Scientist: The target is a bacterial carboxymuconolactone decarboxylase-like domain-containing protein: MTESKKSGVDVRRQVMGDAFVDRALGNATEFTQPLQDFVNEHAWGGVWNREGLPLKTRSLITLAALTALKCPQELKGHVRGALNNGCTVDEIREALLHCAVYAGVPAAIDAFRAAQEVIDSYEKS

The starting minibinder is: PIIPLNVDLDALDLDELEREEAALMRRYEPLLRPPFAVVQEYDAKIDAGDDGPENRMKLEMAMFHYDRIAKEAREYRERFERAMERARARAQ

Predicted structure:
Amino acid sequence: MTESKKSGVDVRRQVMGDAFVDRALGNATEFTQPLQDFVNEHAWGGVWNREGLPLKTRSLITLAALTALKCPQELKGHVRGALNNGCTVDEIREALLHCAVYAGVPAAIDAFRAAQEVIDSYEKS
Amino acid sequence: PIIPLNVDLDALDLDELEREEAALMRRYEPLLRPPFAVVQEYDAKIDAGDDGPENRMKLEMAMFHYDRIAKEAREYRERFERAMERARARAQ
């Protein structure tokens, strides 16, 4: 029996969390909706939904990319997503530390600062 | 689990599975509502400029709280879906 492929929104819930997705649904405007549609279809439905890498591995790659791009708001969301996907705090630390070598120490420092905020909340929750 | 499931799903027919799933999901609704209200409250405070570390922490903690409950509900929904697939196969 062939297992059903999850929709992009379902993959997004699994990775980023139900609160994140439910907020995004409640916050969408006519102006922002096409970006949400694009992200749900192409990022979540197209790339994240592929079997070639586990979701936790995709989360660590995403953290590295966001560190290099210096996108702290997106980084925080994906740290929470990595934890939801079963990445440990140690694995997140190692991924960000790796970025210090290849994306530069200032970018890594900014990423560690942003990640610490999410990790503190995770450990208190 | 927050709400234990003590029923053998393979002993149920499709109608029973649908009723049991609906009843279980109704039990999750009141558990999800309070943490999501906190998410909405602090999201609005942050959007209005009250964006200090304490408010961000409360938002994130509420998001983790909501997600733990919602993840359990979603995992049960997936279990029911698989049980329904098996029930359909037995009926053929």

Nothing here is measured; every structure and every effect on binding is a model's prediction.

Would the Y66W/R74F mutant be predicted to bind more weakly than the starting design, or more strongly?

Colleague: Much more weakly, by the prediction, with no reliable placement on the target. Both positions lie on the binder's second helix, where Y66 hydrogen-bonds to the target's D22 and R74 forms a salt bridge with its D18. The replacements lack the hydroxyl and positive charge that suit those acids, though either mutation could be responsible.

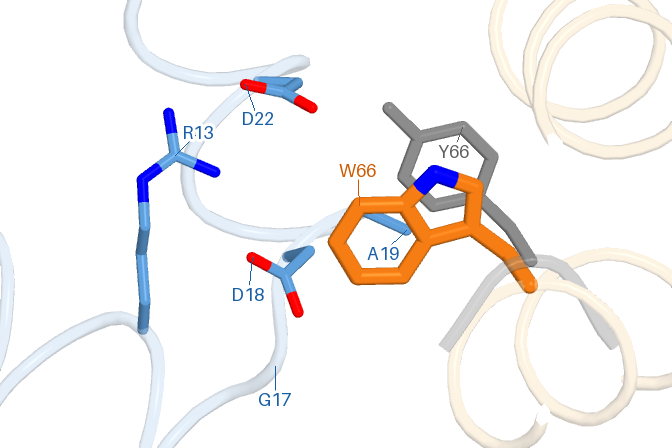
Y66W overlaid on the earlier pose near the target's D18, A19 and D22, with the old side chain gray, the new one orange and target residues blue. Only one of the repeated predictions is pictured each time, with dashes for its possible hydrogen bonds; some don't hold up in repeat predictions, and the text doesn't count them.

Scientist: Is M61Q/E85A a weaker or stronger partner in the model?

Colleague: Weaker, it appears. On the second helix, M61 lies against the target's S121, K124 and S125, while the more polar glutamine keeps only S121. Alanine at 85 loses touch with the target's M1. Either loss may matter.

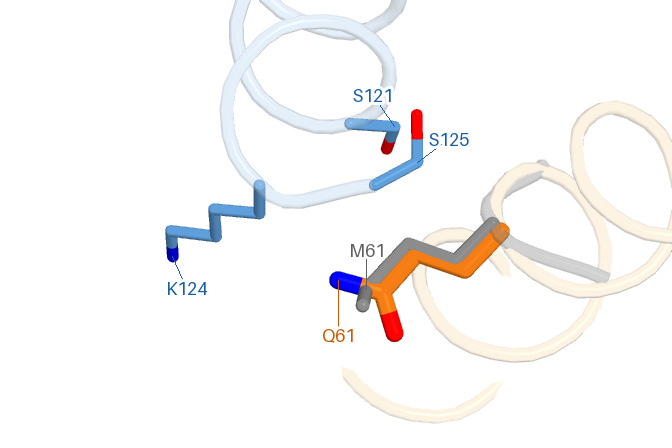
M61Q beside the target's S121, K124 and S125.

Scientist: What would you expect D43W to do to binding, if anything?

Colleague: Probably strengthen it, so this becomes the current lead. On the first helix, D43 has a salt bridge to the target's R23 and a hydrogen bond to its N27. Tryptophan instead rests against the target's F20 and R23, while the binder's D47 takes up the salt bridge. The ring plausibly adds buried surface without leaving the arginine unpaired.

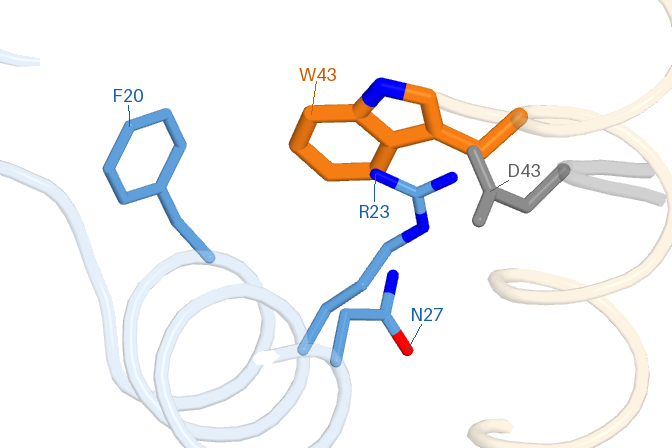
D43W with the target's F20, R23 and N27.

Scientist: Would F36S bind more weakly than the current lead, or more strongly?

Colleague: More weakly, the model suggests. F36, on the first helix, covers the target's D22 and R23. Little serine holds neither, the binder shifts, and its W43 loses the target's F20.

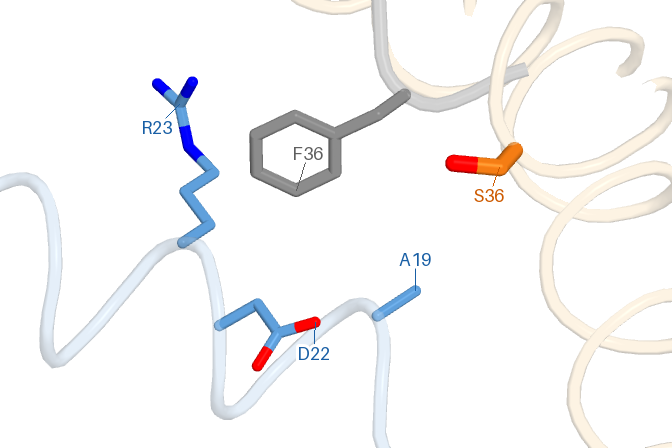
F36S near the target's A19, D22 and R23.

Scientist: Is F36M/E60R a weaker or stronger partner?

Colleague: Weaker, as predicted. Methionine keeps phenylalanine's contacts and adds the target's A19. On the second helix, arginine gives up E60's salt bridge to the target's R80 and hydrogen-bonds to its Y122 backbone and S125. Putting a positive charge near R80 may be the cost, but the mutations can't be separated.

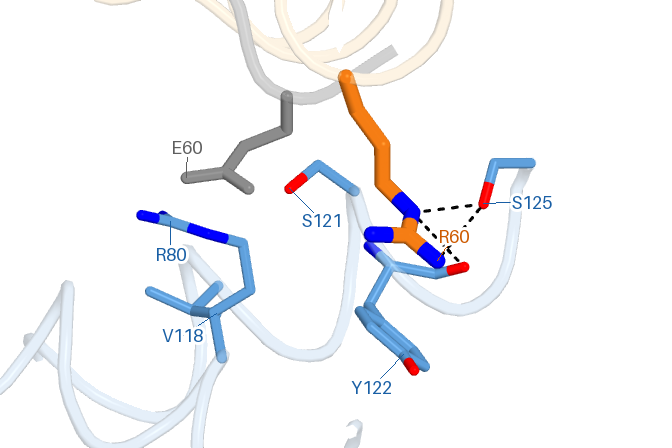
E60R among the target's R80, S121, Y122 and S125.

Scientist: What do you expect from R56W/Y66K?

Colleague: Much weaker predicted binding, with no trustworthy pose. R56, on the second helix, touches the target's K76 and E117. Tryptophan would remove its repulsion with K76, but lysine at 66 sacrifices the ring lying against the target's D18, A19 and D22. Losing Y66 is a suspect again, though it has not changed alone.

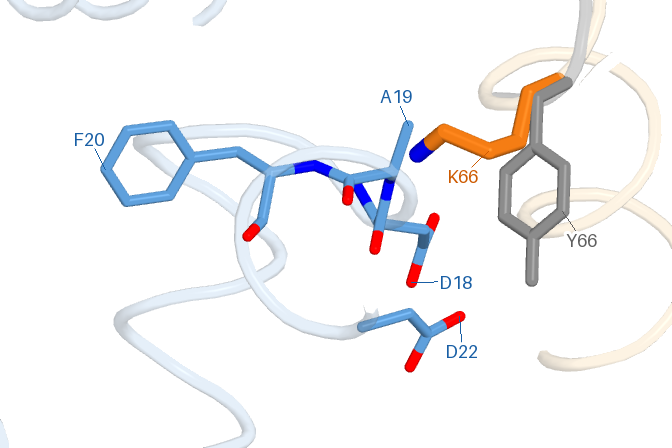
Y66K superimposed on the earlier pose, by the target's D18, A19, F20 and D22.

Scientist: Would F36D bind more weakly or more strongly?

Colleague: More weakly, the model says. Aspartate might in principle pair with the target's R23, but its D22 is also nearby. The new residue keeps neither contact, and the binder shifts.

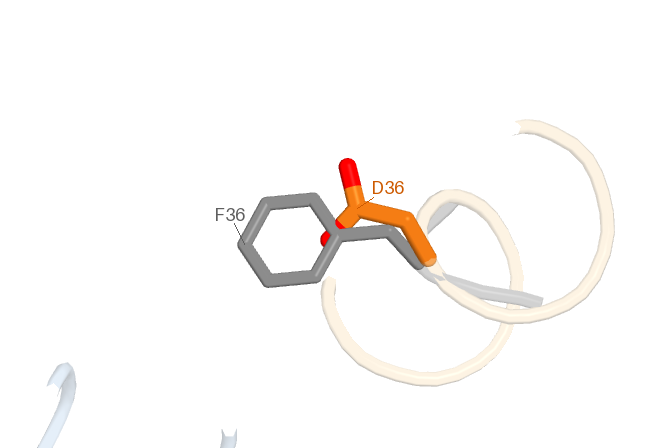
F36D with the old binder laid onto the new pose and no target residue near enough to draw.

Scientist: Is E60I/M63A a weaker or stronger partner?

Colleague: Far weaker in the prediction, and it can't be placed with confidence. Isoleucine cannot form E60's salt bridge to the target's R80. Alanine, a turn along the helix, removes most of M63, which nestles against the target's A19, F20 and R80. Polar pairing and nonpolar filling go together, so their shares are unclear.

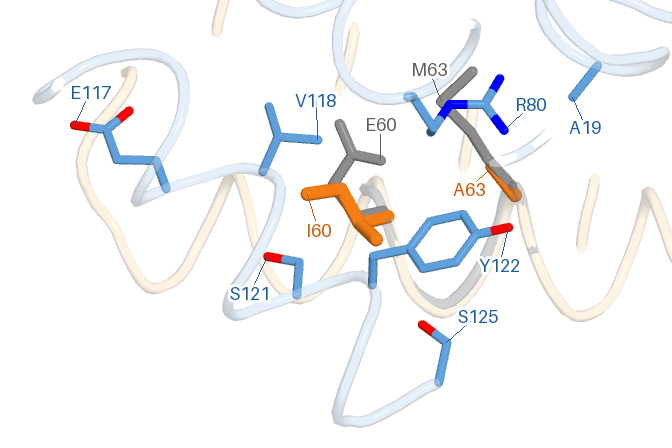
E60I and M63A set on the earlier pose, near the target's A19, R80 and S121.

Scientist: What would D67H do, if anything?

Colleague: It is expected to weaken binding greatly, leaving no dependable pose. D67, on the second helix, sits against the target's G17, hydrogen-bonds to its D18 and A19 backbone, and pairs with its R80. A bulkier ring probably can't fit that close to the main chain.

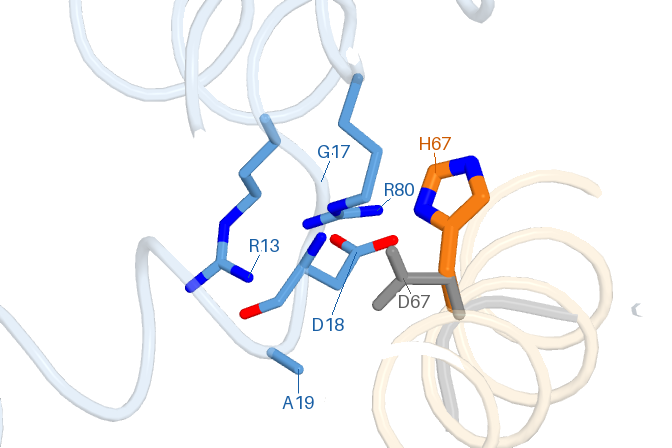
D67H overlaid on the earlier pose, beside the target's G17, D18, A19 and R80.

Scientist: Would F36Q bind more weakly or more strongly?

Colleague: More weakly, according to the model. Glutamine is longer than serine or aspartate, yet it too lets go of the target's D22 and R23, and the pose moves. This position seems to need a large nonpolar side chain.

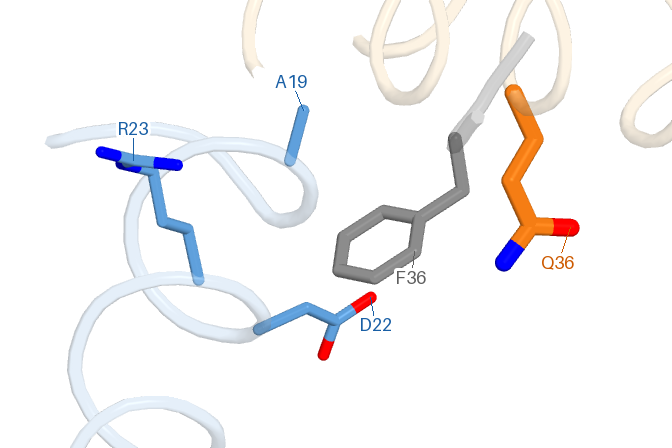
F36Q near the target's A19, D22 and R23.

Scientist: Is D67N a weaker or stronger partner?

Colleague: Apparently neither; predicted binding is about equal, and the lead keeps D67. Asparagine preserves the hydrogen bonds to the target's D18 and A19 backbone. It loses both the attraction to the target's R80 and the repulsion from D18, which may cancel. Shape seems to matter more than charge here.

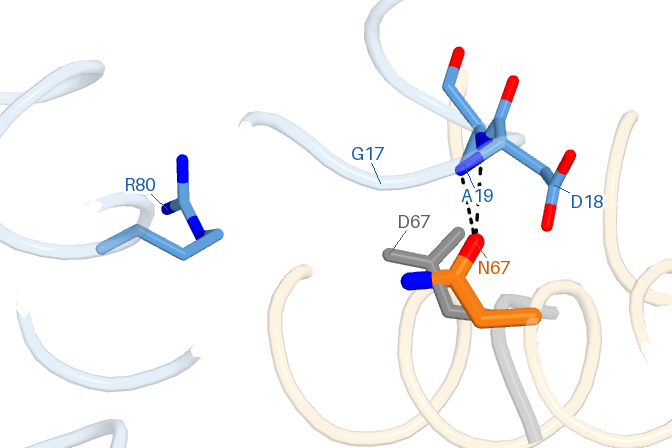
D67N with the target's G17, D18, A19 and R80.

Scientist: What would you expect of Q40L/R74F?

Colleague: A large drop in predicted binding. Leucine, on the first helix, still touches the target's R23 but lacks Q40's hydrogen bond to it. Phenylalanine at 74 loses the salt bridge to the target's D18 and finds no lasting replacement. Both R74F mutants fare badly, although each carries another mutation.

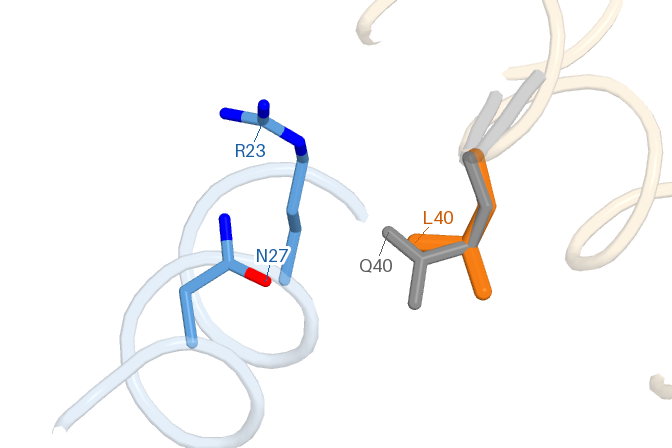
Q40L beside the target's R23 and N27.

Scientist: Would M57D bind more weakly or more strongly?

Colleague: More strongly, the model predicts, and it joins D43W in the current lead. M57, on the second helix, merely leans on the target's S121 and K124. Aspartate hydrogen-bonds to the serine and forms a salt bridge with the lysine, which likely suits this polar patch better.

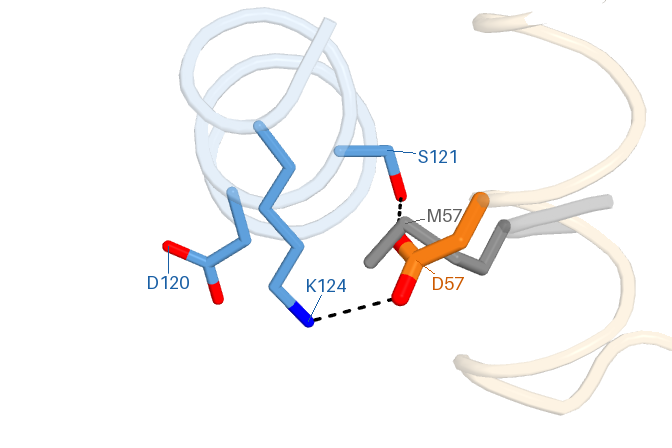
M57D by the target's D120, S121 and K124.

Scientist: Is W43D/E81W a weaker or stronger partner?

Colleague: Much weaker, as modelled. Aspartate at 43 regains its bonds to the target's R23 and N27, but the ring's contact with F20 goes, as does the salt bridge from the binder's D47. Position 81, on the second helix, goes from no stable contact to grazing the target's S4. The result fits the earlier gain from W43, though W81 could add to the loss.

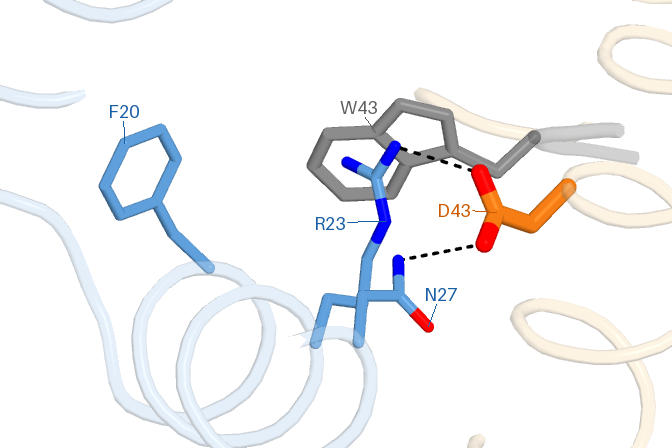
W43D with the target's F20, R23 and N27.

Scientist: What do you expect A70N to do?

Colleague: Probably weaken binding a great deal. Both side chains touch the target's D18 from the second helix, but with asparagine the binder's F36 loses the target's D22 and R23, and W43 loses its F20. I infer that the spot is tight and extra bulk displaces the binder.

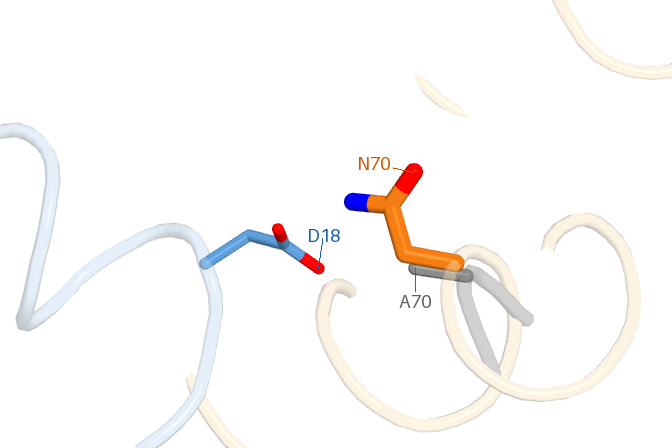
A70N by the target's D18, with the old binder laid onto the new pose.

Scientist: Would E60D bind more weakly or more strongly?

Colleague: Far more weakly, by the prediction. The charge is unchanged, but aspartate is a carbon shorter. It only brushes the target's R80, V118 and S121, and the salt bridge to R80 disappears. Reach evidently matters.

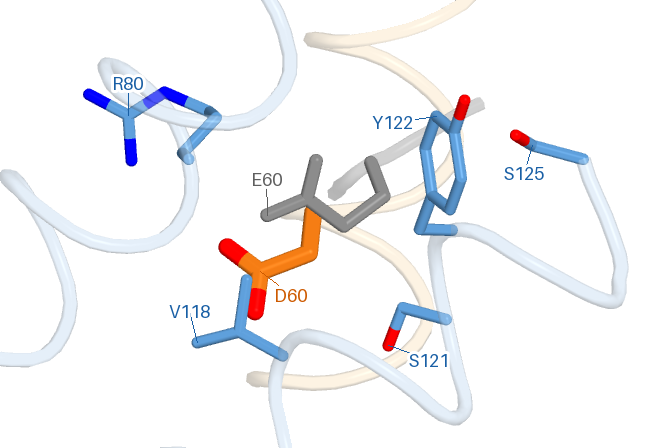
E60D among the target's R80, V118 and S121.

Scientist: Is W43F/D67R a weaker or stronger partner?

Colleague: Much weaker in the model, with no credible pose. Phenylalanine offers the target's F20 and R23 a smaller ring. Arginine puts a long, positive side chain where D67 meets the target's backbone and R80. Crowding at 67 would agree with D67H, but W43F may contribute.

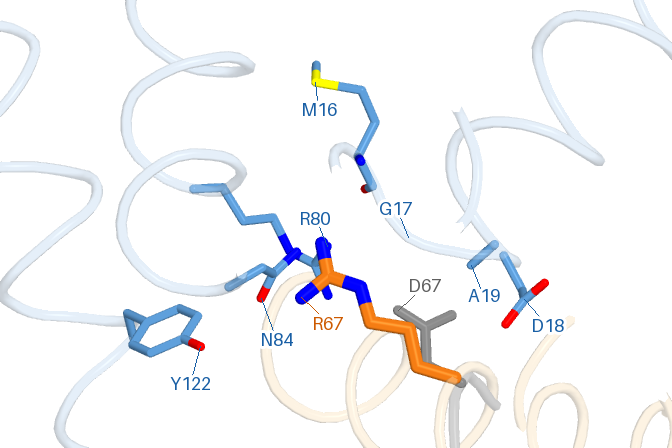
D67R superimposed on the earlier pose, near the target's G17, D18, A19 and R80.

Scientist: What would E81D do, if anything?

Colleague: Probably nothing; the prediction is about level, so the lead stays. Neither acid makes a lasting contact with the target, which likely explains why shortening is tolerated here.

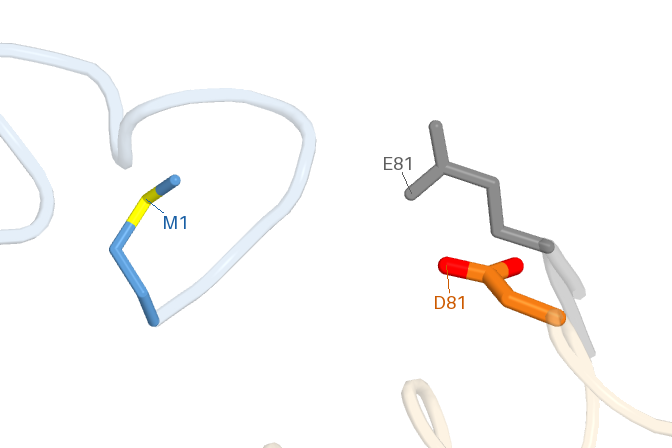
E81D with the target's M1.

Scientist: Would V39A/E60H bind more weakly or more strongly?

Colleague: More strongly, the model predicts, making it the current lead. V39, on the first helix, only skims the target's A19, and alanine drops that contact. Histidine replaces E60's salt bridge with hydrogen bonds to the target's R80, S125 and S121 backbone, and lies against its Y122. That network is a plausible cause, but neither mutation appears alone.

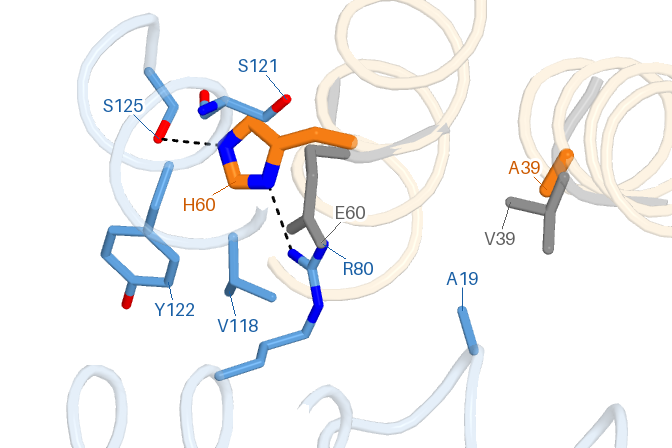
V39A and E60H with the target's A19, R80, S121, Y122 and S125.

Scientist: Which design is best overall?

Colleague: That one, V39A/D43W/M57D/E60H, predicted to bind far better than the start and with a confidently modelled interface: PIIPLNVDLDALDLDELEREEAALMRRYEPLLRPPFAVAQEYWAKIDAGDDGPENRDKLHMAMFHYDRIAKEAREYRERFERAMERARARAQ

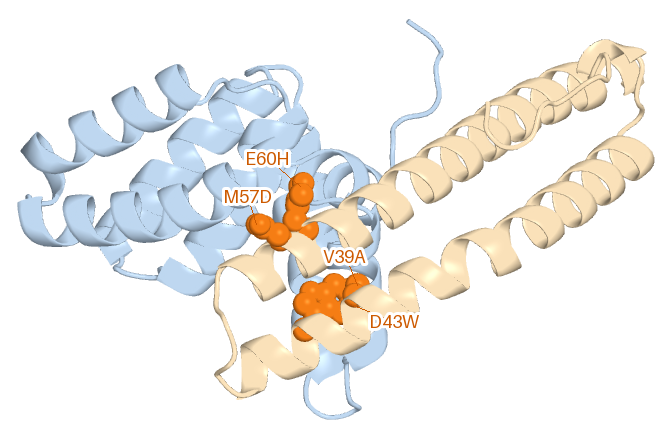
The final complex, with the target pale blue, the binder pale orange and side chains that differ from the start as orange spheres.

Scientist: So what does this target want from a binder?

Colleague: On the binder's first helix, the predictions favor large rings, F36 and W43, over the target's A19, D22 and R23, with D47 pairing with R23. On the second, they favor aspartate at 57 for the target's S121 and K124, and a side chain at 60 that reaches and bonds to its R80: glutamate, or histidine alongside A39. Around the target's D18 and A19, they favor compact aspartate or asparagine at 67 and little alanine at 70. M63, Y66 and R74 look worth keeping, though that evidence comes only from double mutants.

They argue against polar residues at 36, aspartate at 43 or 60, and added bulk at 67 or 70.